# Design review: a minibinder against cyanobacterial thioredoxin

The binder covers a patch of thioredoxin from Cyanobacteriota that includes the tryptophan and proline beside the active-site cysteines, a neighboring arginine, an acidic stretch and a partly hydrophobic loop.

Target sequence: MVLSVNERTFRQEVLESSTPVLVDFWAPWCGLCRIIHPILRGFQSDWSDQVKLVRVNADENLKLATIYRIKSLPTLLFIEDGQVIQRLDGFQGREDLQIALKKLMLSSLPKSA

Starting binder, a helical design of 94 residues: NGLSKEQLKDTKRLKERMDKKYGNDPTANEIYEEVKRLYKEKGLSPKEIVETAMKLVRERMNLPELELHQLVGWMAARLSEEEGVSVKELFNHI

Structure prediction before any mutation:
């Protein structure tokens, strides 16, 4: 289960989070967004103590999409301490996402086990 | 149809929101009717439907890319409801 966030809740759930947040910008018309969502849920499950996954429906939250300069979907923002640390976009499919998530793990998420 | 129950609810919400936003926009409706006419006359594939809609929206409306895709998504949902084209197949090309 992935928390849906909108313009009203974004500050509380993302910017003020003590845990790093992976923000999935998606839309119903986005076929690739549908394909990658199970992978994102698996990633959160694997890293549940270290990352919070939320999703933002870009159709319903165009101001957030504009603020964060979301030009294509899917776009993932990795936010830590209220700051965008990494931006992951331009995916062609599942393999591109899996590579990007591994890179994120190596550069941004400490994992001792 | 191929979409989950939740995905169908998301698609219905999209159509309801966009009906309010673009339902009275003469340019958006002219584009939709042209896309539907071409589909019915020429038997366009889902890919061709989306490409045609994208081209017409880019040519006739000055929209940011996300809003362009949103509008084409609305047209896809409308066409699926009115003509029975698979919305999942249309969305795969947006």
């Amino acid at each position: 289960m992935v928390l849906s966030v909108n313009e009203r809740t974004f500050r509380q759930e993302v910017l003020e989070s003590s845990t790093p947040v992976l923000v999935d910008f998606w839309a119903p018309w986005c076929g690739l967004c549908r394909i990658i969502h199970p992978i994102l849920r698996g990633f959160q499950s694997d890293w549940s103590d270290q990352v919070k996954l939320v999703r933002v429906n870009a159709d319903e939250n165009l101001k957030l999409a504009t603020i964060y300069r979301i030009k294509s979907l899917p776009t993932l923002l990795f936010i830590e301490d209220g700051q965008v640390i990494q931006r992951l976009d331009g995916f062609q499919g599942r393999e591109d996402l899996q590579i990007a998530l591994k890179k994120l793990m190596l550069s941004s998420l400490p994992k001792s086990a | 149809n191929g979409l989950s129950k939740e995905q169908l609810k998301d698609t219905k919400r999209l159509k309801e929101r966009m009906d309010k936003k673009y339902g009275n926009d003469p340019t958006a409706n002219e584009i939709y009717e042209e896309v539907k006419r071409l589909y019915k006359e020429k038997g366009l594939s889902p890919k061709e439907i989306v490409e045609t809609a994208m081209k017409l929206v880019r040519e006739r409306m000055n929209l940011p890319e996300l809003e362009l895709h949103q509008l084409v998504g609305w047209m896809a949902a409308r066409l699926s409801e009115e003509e029975g084209v698979s919305v999942k197949e249309l969305f795969n090309h947006i």

Each step makes one mutation in the current lead, the best design up to that point. All structures and binding outcomes here are computed predictions, not measurements.

## The acidic stretch and the loop around target Lys71

Step 1 changes binder glutamine 70 to valine in helix 4. Gln70 rests against target Asp59 and hydrogen-bonds to both its side chain and its backbone. The variant's predicted interaction is far weaker than the current lead's. Val70 touches target Trp29 and Asp59, while binder Leu14 shifts from Trp29 to Asp59. A valine side chain cannot form hydrogen bonds, which probably accounts for the loss.

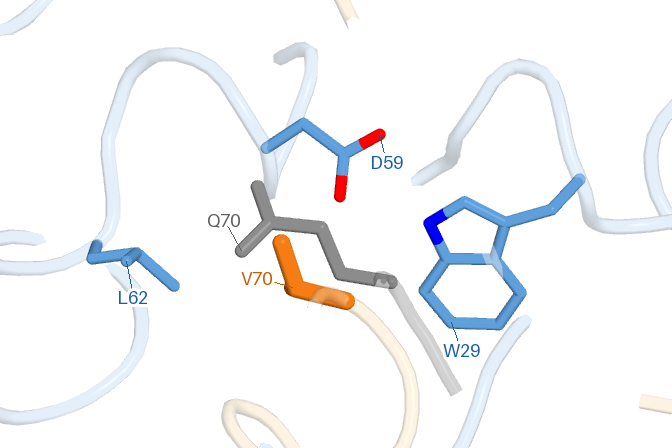
Glutamine 70 (gray) to valine (orange), with target Trp29, Asp59 and Leu62 in blue. The close-ups each come from a single predicted structure, whose polar contacts are dashed; a bond that most other predictions lack is treated as absent in the text.

Step 2 changes leucine 66 to alanine, also in helix 4. Leu66 lies against target Trp29, Ile70, Lys71 and Leu73. This sequence is predicted to bind much more loosely. The binder can no longer be placed reliably, plausibly because a methyl group is too small to span the tryptophan and the neighboring loop.

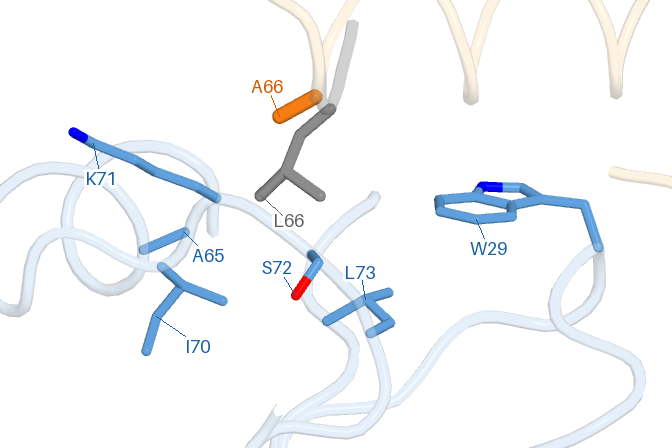
Leucine 66 to alanine, overlaid on the earlier design's pose, with target Trp29, Ile70, Lys71 and Leu73.

Step 3 changes arginine 17 to threonine in helix 1. Arg17 hydrogen-bonds to the backbone of target Asp59 and leans on Glu60. The mutation destabilizes the modelled complex. Thr17 makes no lasting contact with the target and appears too short to reach the acidic stretch.

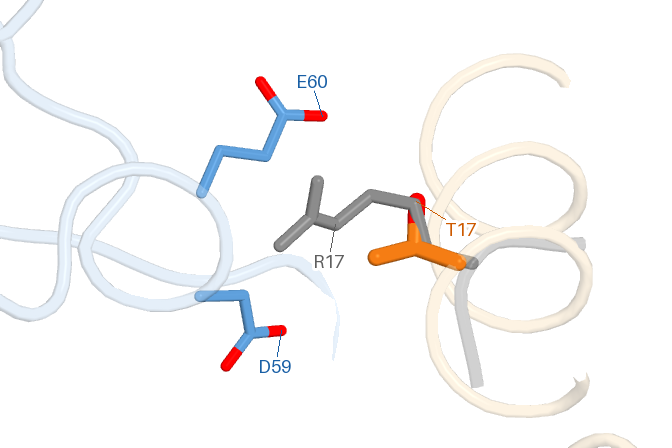
Arginine 17 to threonine, with target Asp59 and Glu60.

Step 4 changes glutamate 65 to serine, at a helix 4 position that only grazes target Lys71. The predicted interaction keeps about the same strength, and the mutation is not carried forward. Ser65 brushes Lys71 just as lightly, suggesting that the negative charge contributes little.

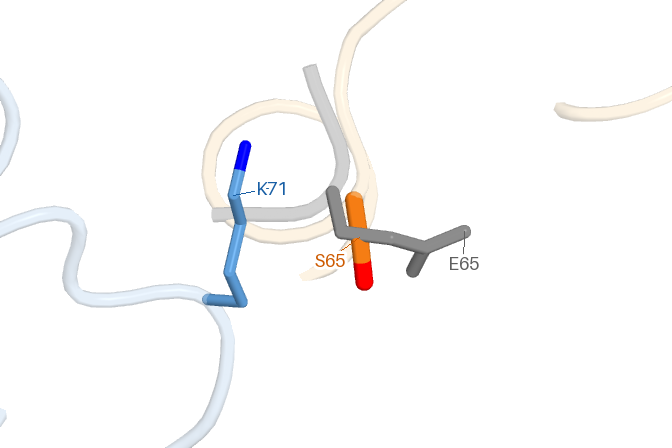
Glutamate 65 to serine, beside target Lys71.

Step 5 changes arginine 13 to tyrosine in helix 1, where Arg13 forms a salt bridge with target Glu60. The sequence is expected to bind far more loosely. No dependable bound arrangement emerges. Tyrosine is large and can donate a hydrogen bond, so the missing positive charge is a likely cause.

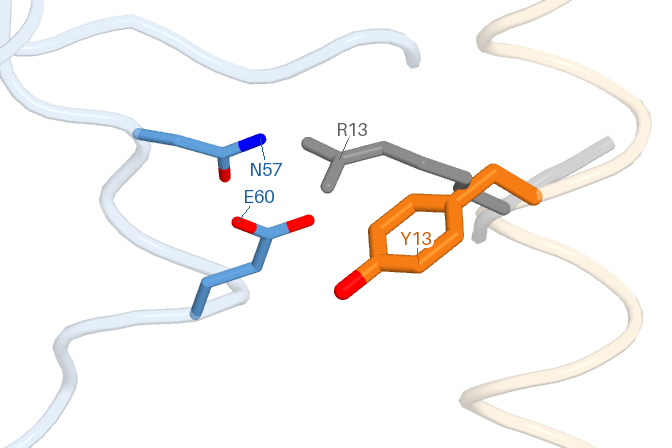
Arginine 13 to tyrosine, overlaid on the earlier design's pose, with target Asn57 and Glu60.

Step 6 changes arginine 13 to leucine, putting an aliphatic side chain in place of the partner of target Glu60. This greatly destabilizes the computed complex. The binder's position is again uncertain, consistent with a hydrocarbon being a poor match for a carboxylate.

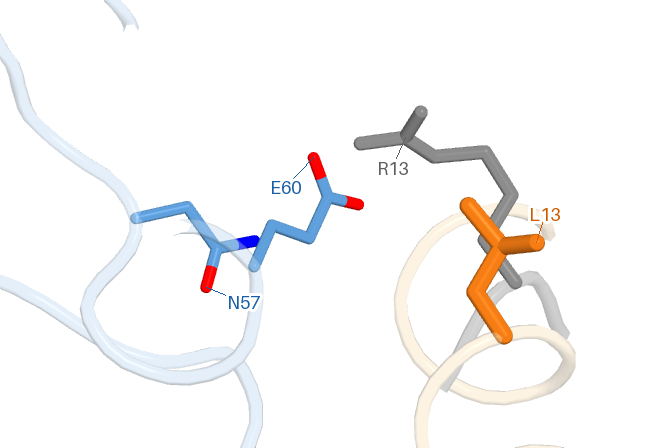
Arginine 13 to leucine, with target Asn57 and Glu60.

## The active-site loop and its surroundings

Step 7 changes phenylalanine 91 to tyrosine in helix 5. Phe91 sits against target Pro28 and Trp29. The modelled interaction loses strength against the current lead. Tyr91 keeps both contacts and adds a hydrogen bond between its backbone and that of target Gly31, so the contacts do not explain the loss. One possibility is that the added hydroxyl is costly to shield from water.

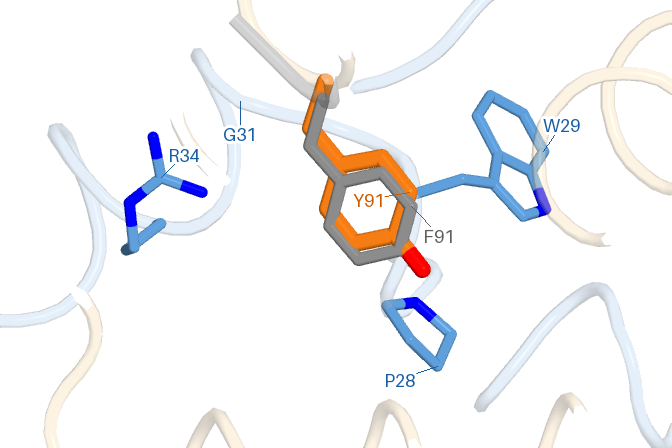
Phenylalanine 91 to tyrosine, with target Pro28, Trp29, Gly31 and Arg34.

Step 8 changes asparagine 92 to leucine in helix 5, where Asn92 hydrogen-bonds to target Arg34. Predicted binding is about as tight as before, and the current lead stays. Leu92 gives up that bond and touches target Gly31, while binder Arg17 gains a salt bridge with target Asp59. These changes may roughly cancel.

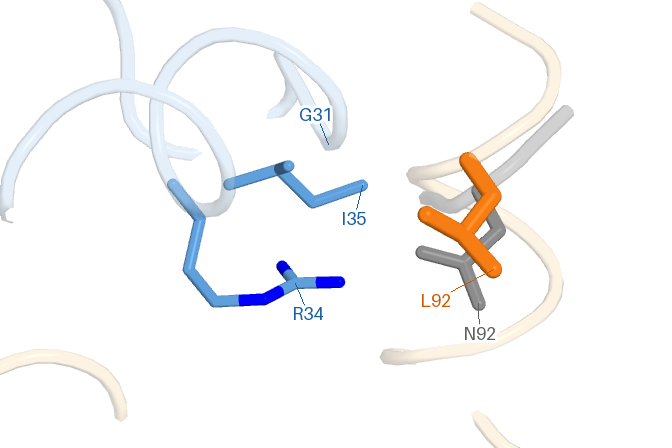
Asparagine 92 to leucine, with target Gly31, Arg34 and Ile35.

Step 9 changes glutamate 65 to glutamine, at the glancing contact with target Lys71. The mutation is predicted to destabilize the complex. Gln65 gains a hydrogen bond to the Lys71 backbone, which leaves the result unexplained. Loss of charge alone is an unlikely reason, since serine is tolerated here.

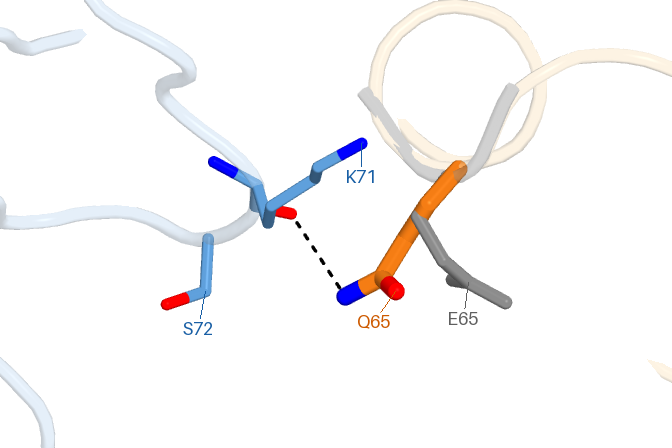
Glutamate 65 to glutamine, with target Lys71 and Ser72.

Step 10 changes histidine 69 to leucine in helix 4, where His69 lies against target Trp29. The computed interaction loses a great deal of strength. The variant has no well-defined placement on the target. A flat, polar imidazole may fit against the tryptophan in a way that branched leucine cannot.

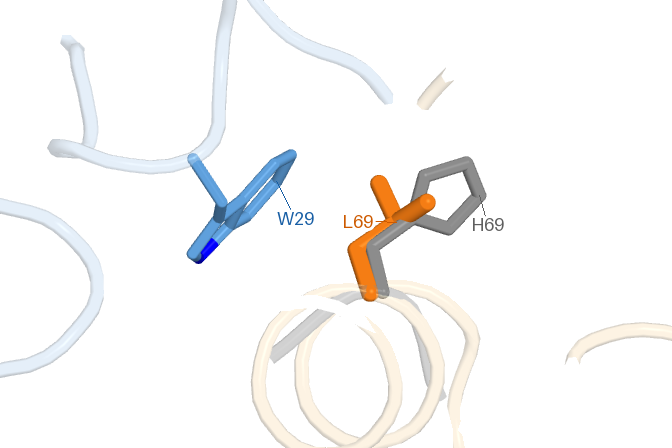
Histidine 69 to leucine, overlaid on the earlier design's pose, with target Trp29.

Step 11 changes phenylalanine 91 to leucine, at the contact with target Pro28 and Trp29. This sequence binds much more loosely in the prediction. Its bound geometry is unresolved, but the result suggests that hydrophobicity is not enough. Proline and tryptophan both commonly pair well with an aromatic ring.

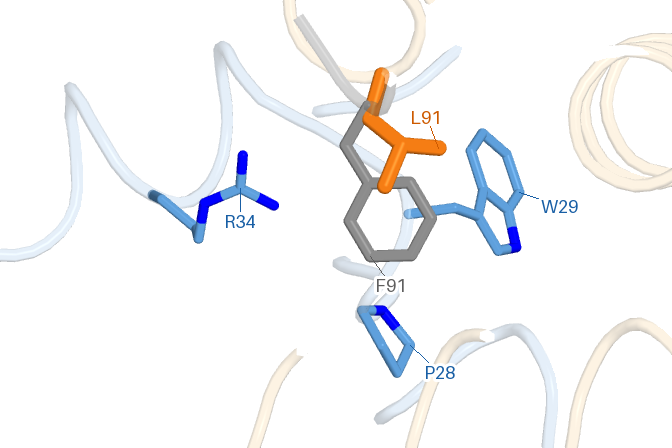
Phenylalanine 91 to leucine, with target Pro28, Trp29 and Arg34.

## The flanks of the patch

Step 12 changes arginine 13 to glutamine, placing a neutral amide at the salt bridge with target Glu60. The modelled complex is strongly destabilized, and no reliable binding mode appears. With aromatic, aliphatic and polar replacements all faring alike, the position probably depends on arginine's charge and reach.

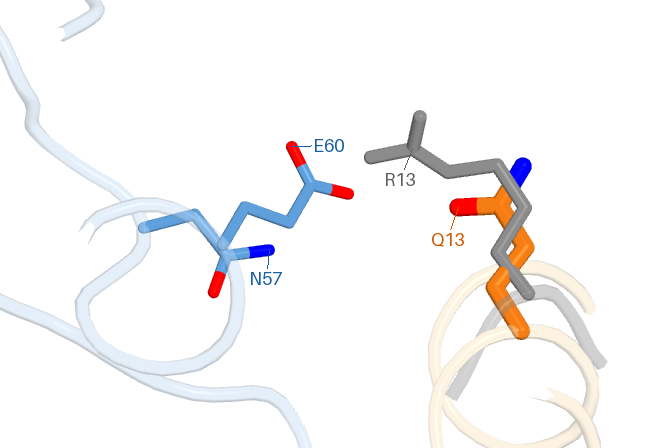
Arginine 13 to glutamine, with target Asn57 and Glu60.

Step 13 changes leucine 3 to glutamine in the binder's N-terminal loop, where Leu3 rests on target Arg34. The predicted interaction is weaker than the current lead's. Gln3 holds no consistent contact, and binder Gln7 also loses touch with Arg34. Leucine may cover the hydrocarbon part of the arginine and so steady this end of the binder.

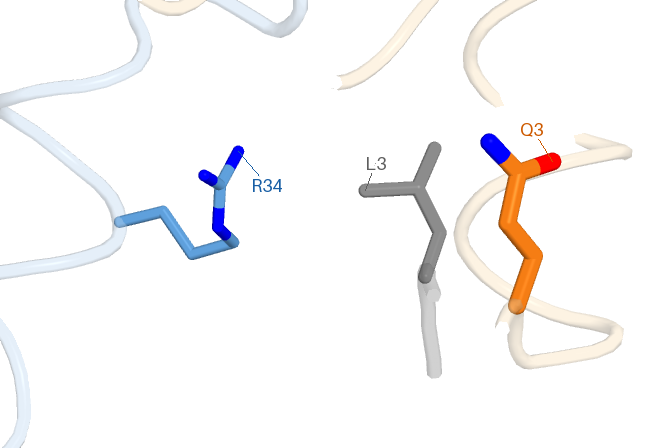
Leucine 3 to glutamine, beside target Arg34.

Step 14 changes leucine 66 to arginine, amid its contacts with target Trp29, Ile70, Lys71 and Leu73. The sequence is expected to bind far less tightly. Its contacts cannot be assigned with confidence. A long, charged side chain likely suits this mostly nonpolar site poorly, especially near Lys71. Taken with alanine, this points to a need for hydrophobic bulk.

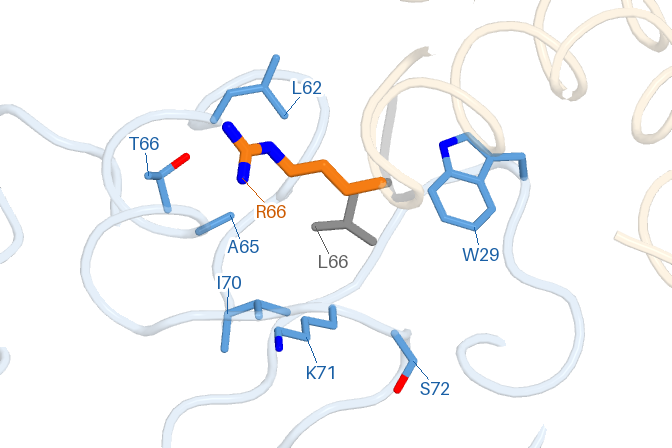
Leucine 66 to arginine, overlaid on the earlier design's pose, with target Trp29, Leu62, Ile70 and Lys71.

## Where binder helices 1 and 5 meet the target

Step 15 changes leucine 14 to isoleucine in helix 1, where Leu14 touches target Trp29. The mutation destabilizes the predicted complex. Ile14 meets target Pro28 instead, binder Asp10 loses contact with target Trp26, and binder Arg17 gains a salt bridge with target Asp59. Branching nearer the backbone seems to cost the tryptophan contact, and the new salt bridge apparently does not compensate.

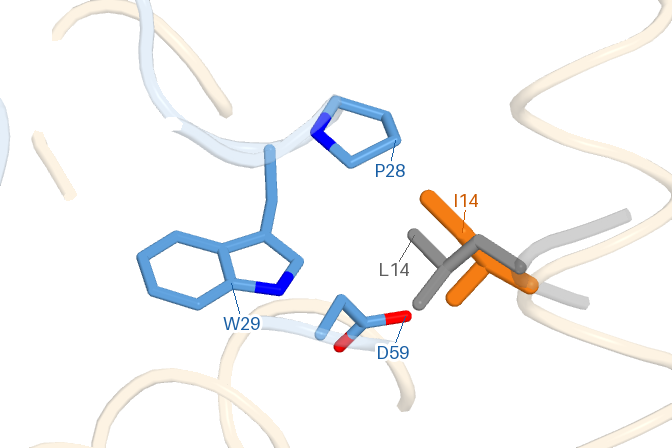
Leucine 14 to isoleucine, with target Pro28, Trp29 and Asp59.

Step 16 changes arginine 17 to glutamate, reversing the charge of the residue that meets the target's Asp59 backbone and Glu60. The modelled interaction weakens sharply. The binder finds no convincing position. Glutamate cannot donate arginine's hydrogen bond and is probably repelled by the acidic stretch, which would explain why it costs more than threonine.

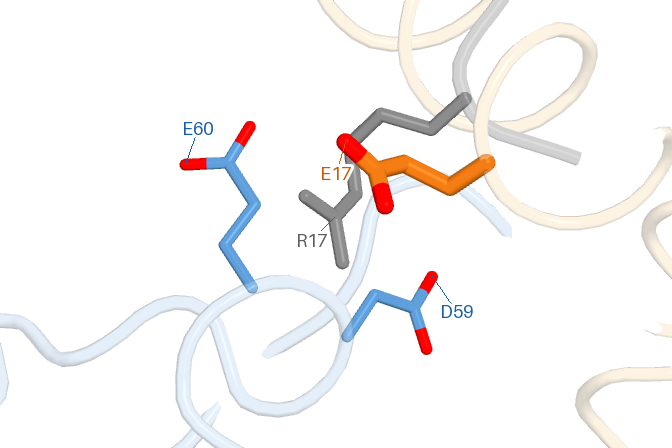
Arginine 17 to glutamate, with target Asp59 and Glu60.

Step 17 changes lysine 88 to tyrosine in helix 5, where Lys88 lies against target Arg34. This sequence is predicted to bind more tightly and becomes the current lead. Tyr88 touches the same residue, so the gain probably comes from the kind of contact. A positive charge next to the arginine gives way to an aromatic ring, which can interact favorably with a guanidinium group.

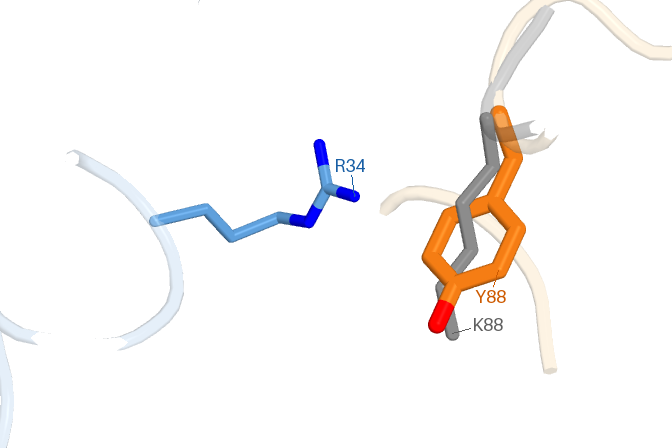
Lysine 88 to tyrosine, beside target Arg34.

Step 18 changes leucine 14 to phenylalanine in the design carrying Tyr88, at the helix 1 contact with target Trp29. The mutation stabilizes the computed complex and is carried forward. Phe14 keeps Trp29 and also reaches target Pro28 and Asp59. The larger ring likely fills this space more completely, whereas isoleucine only trades the tryptophan for the proline.

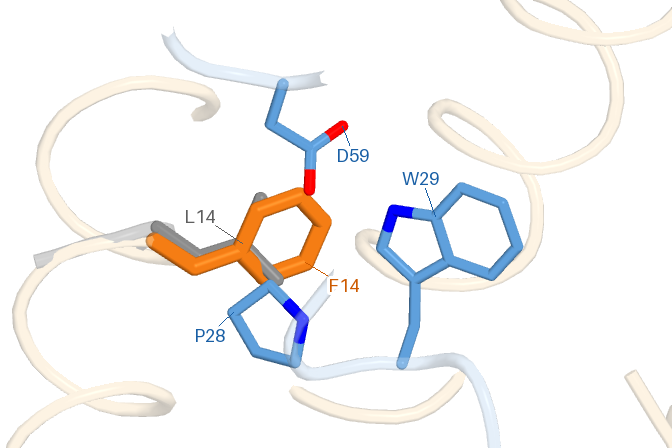
Leucine 14 to phenylalanine, with target Pro28, Trp29 and Asp59.

Step 19 changes phenylalanine 91 to valine. In the current lead, Phe91 contacts target Pro28 and Trp29 and shares a backbone hydrogen bond with Gly31. The predicted interaction loses much of its strength, so Phe91 stays. Val91 retains Trp29 and the backbone bond but no longer reaches Pro28. As with leucine, a smaller aliphatic group seems unable to replace the ring.

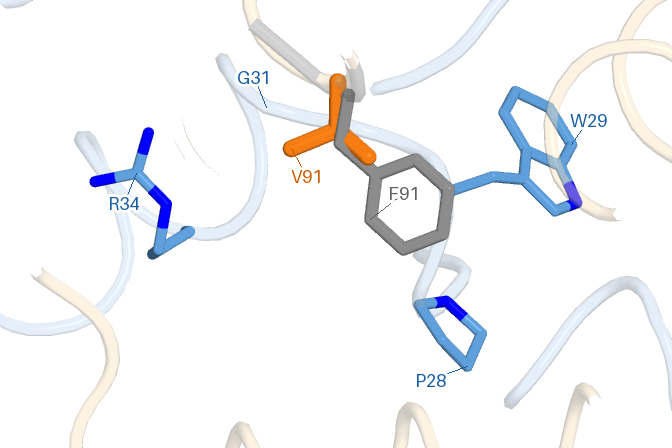
Phenylalanine 91 to valine, with target Pro28, Trp29, Gly31 and Arg34.

## The interface as a whole

The best design carries two mutations, lysine 88 to tyrosine and leucine 14 to phenylalanine. It is predicted to bind far better than the starting design, and its interface is modelled with confidence.

Final sequence: NGLSKEQLKDTKRFKERMDKKYGNDPTANEIYEEVKRLYKEKGLSPKEIVETAMKLVRERMNLPELELHQLVGWMAARLSEEEGVSVYELFNHI

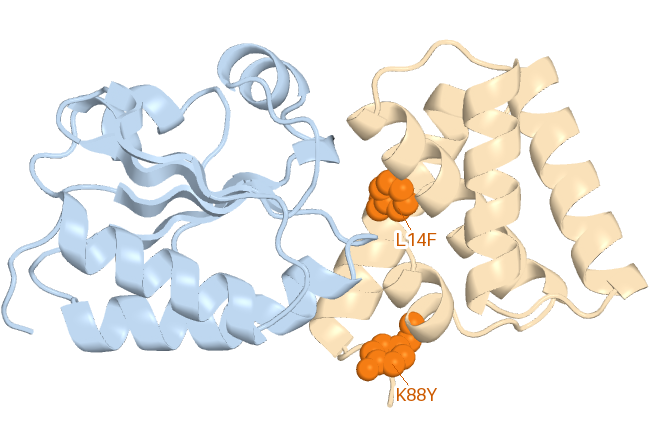
The final complex, with the target in pale blue, the binder in pale orange and the changed side chains, Phe14 and Tyr88, as orange spheres.

The predictions favor a binder that surrounds target Trp29 with closely fitting side chains. Phenylalanine is preferred at binder positions 14 and 91, where each ring also covers target Pro28. Binder His69 supplies another ring against the tryptophan, and Leu66 provides hydrophobic bulk between it and target Leu73.

At target Asp59 and Glu60, the predictions favor positive charge and hydrogen-bond donors with enough reach, supplied by binder Arg13, Arg17 and Gln70. Around target Arg34, they favor a nonpolar side chain at binder position 3 and tyrosine over lysine at 88. There is some latitude at binder position 92, which accepts leucine, and at 65, which accepts serine but not glutamine.

The changes to avoid in the binder, on the same computed evidence, are removing the ring at 69 or 91, adding a hydroxyl to Phe91, using isoleucine at 14, and shrinking or charging Leu66. The same goes for neutralizing either arginine, placing an acid opposite the acidic stretch, or giving up the hydrogen bonds of Gln70. An added hydrogen bond or salt bridge is not enough reason to keep a mutation, since several variants gain one and are still predicted to bind more weakly.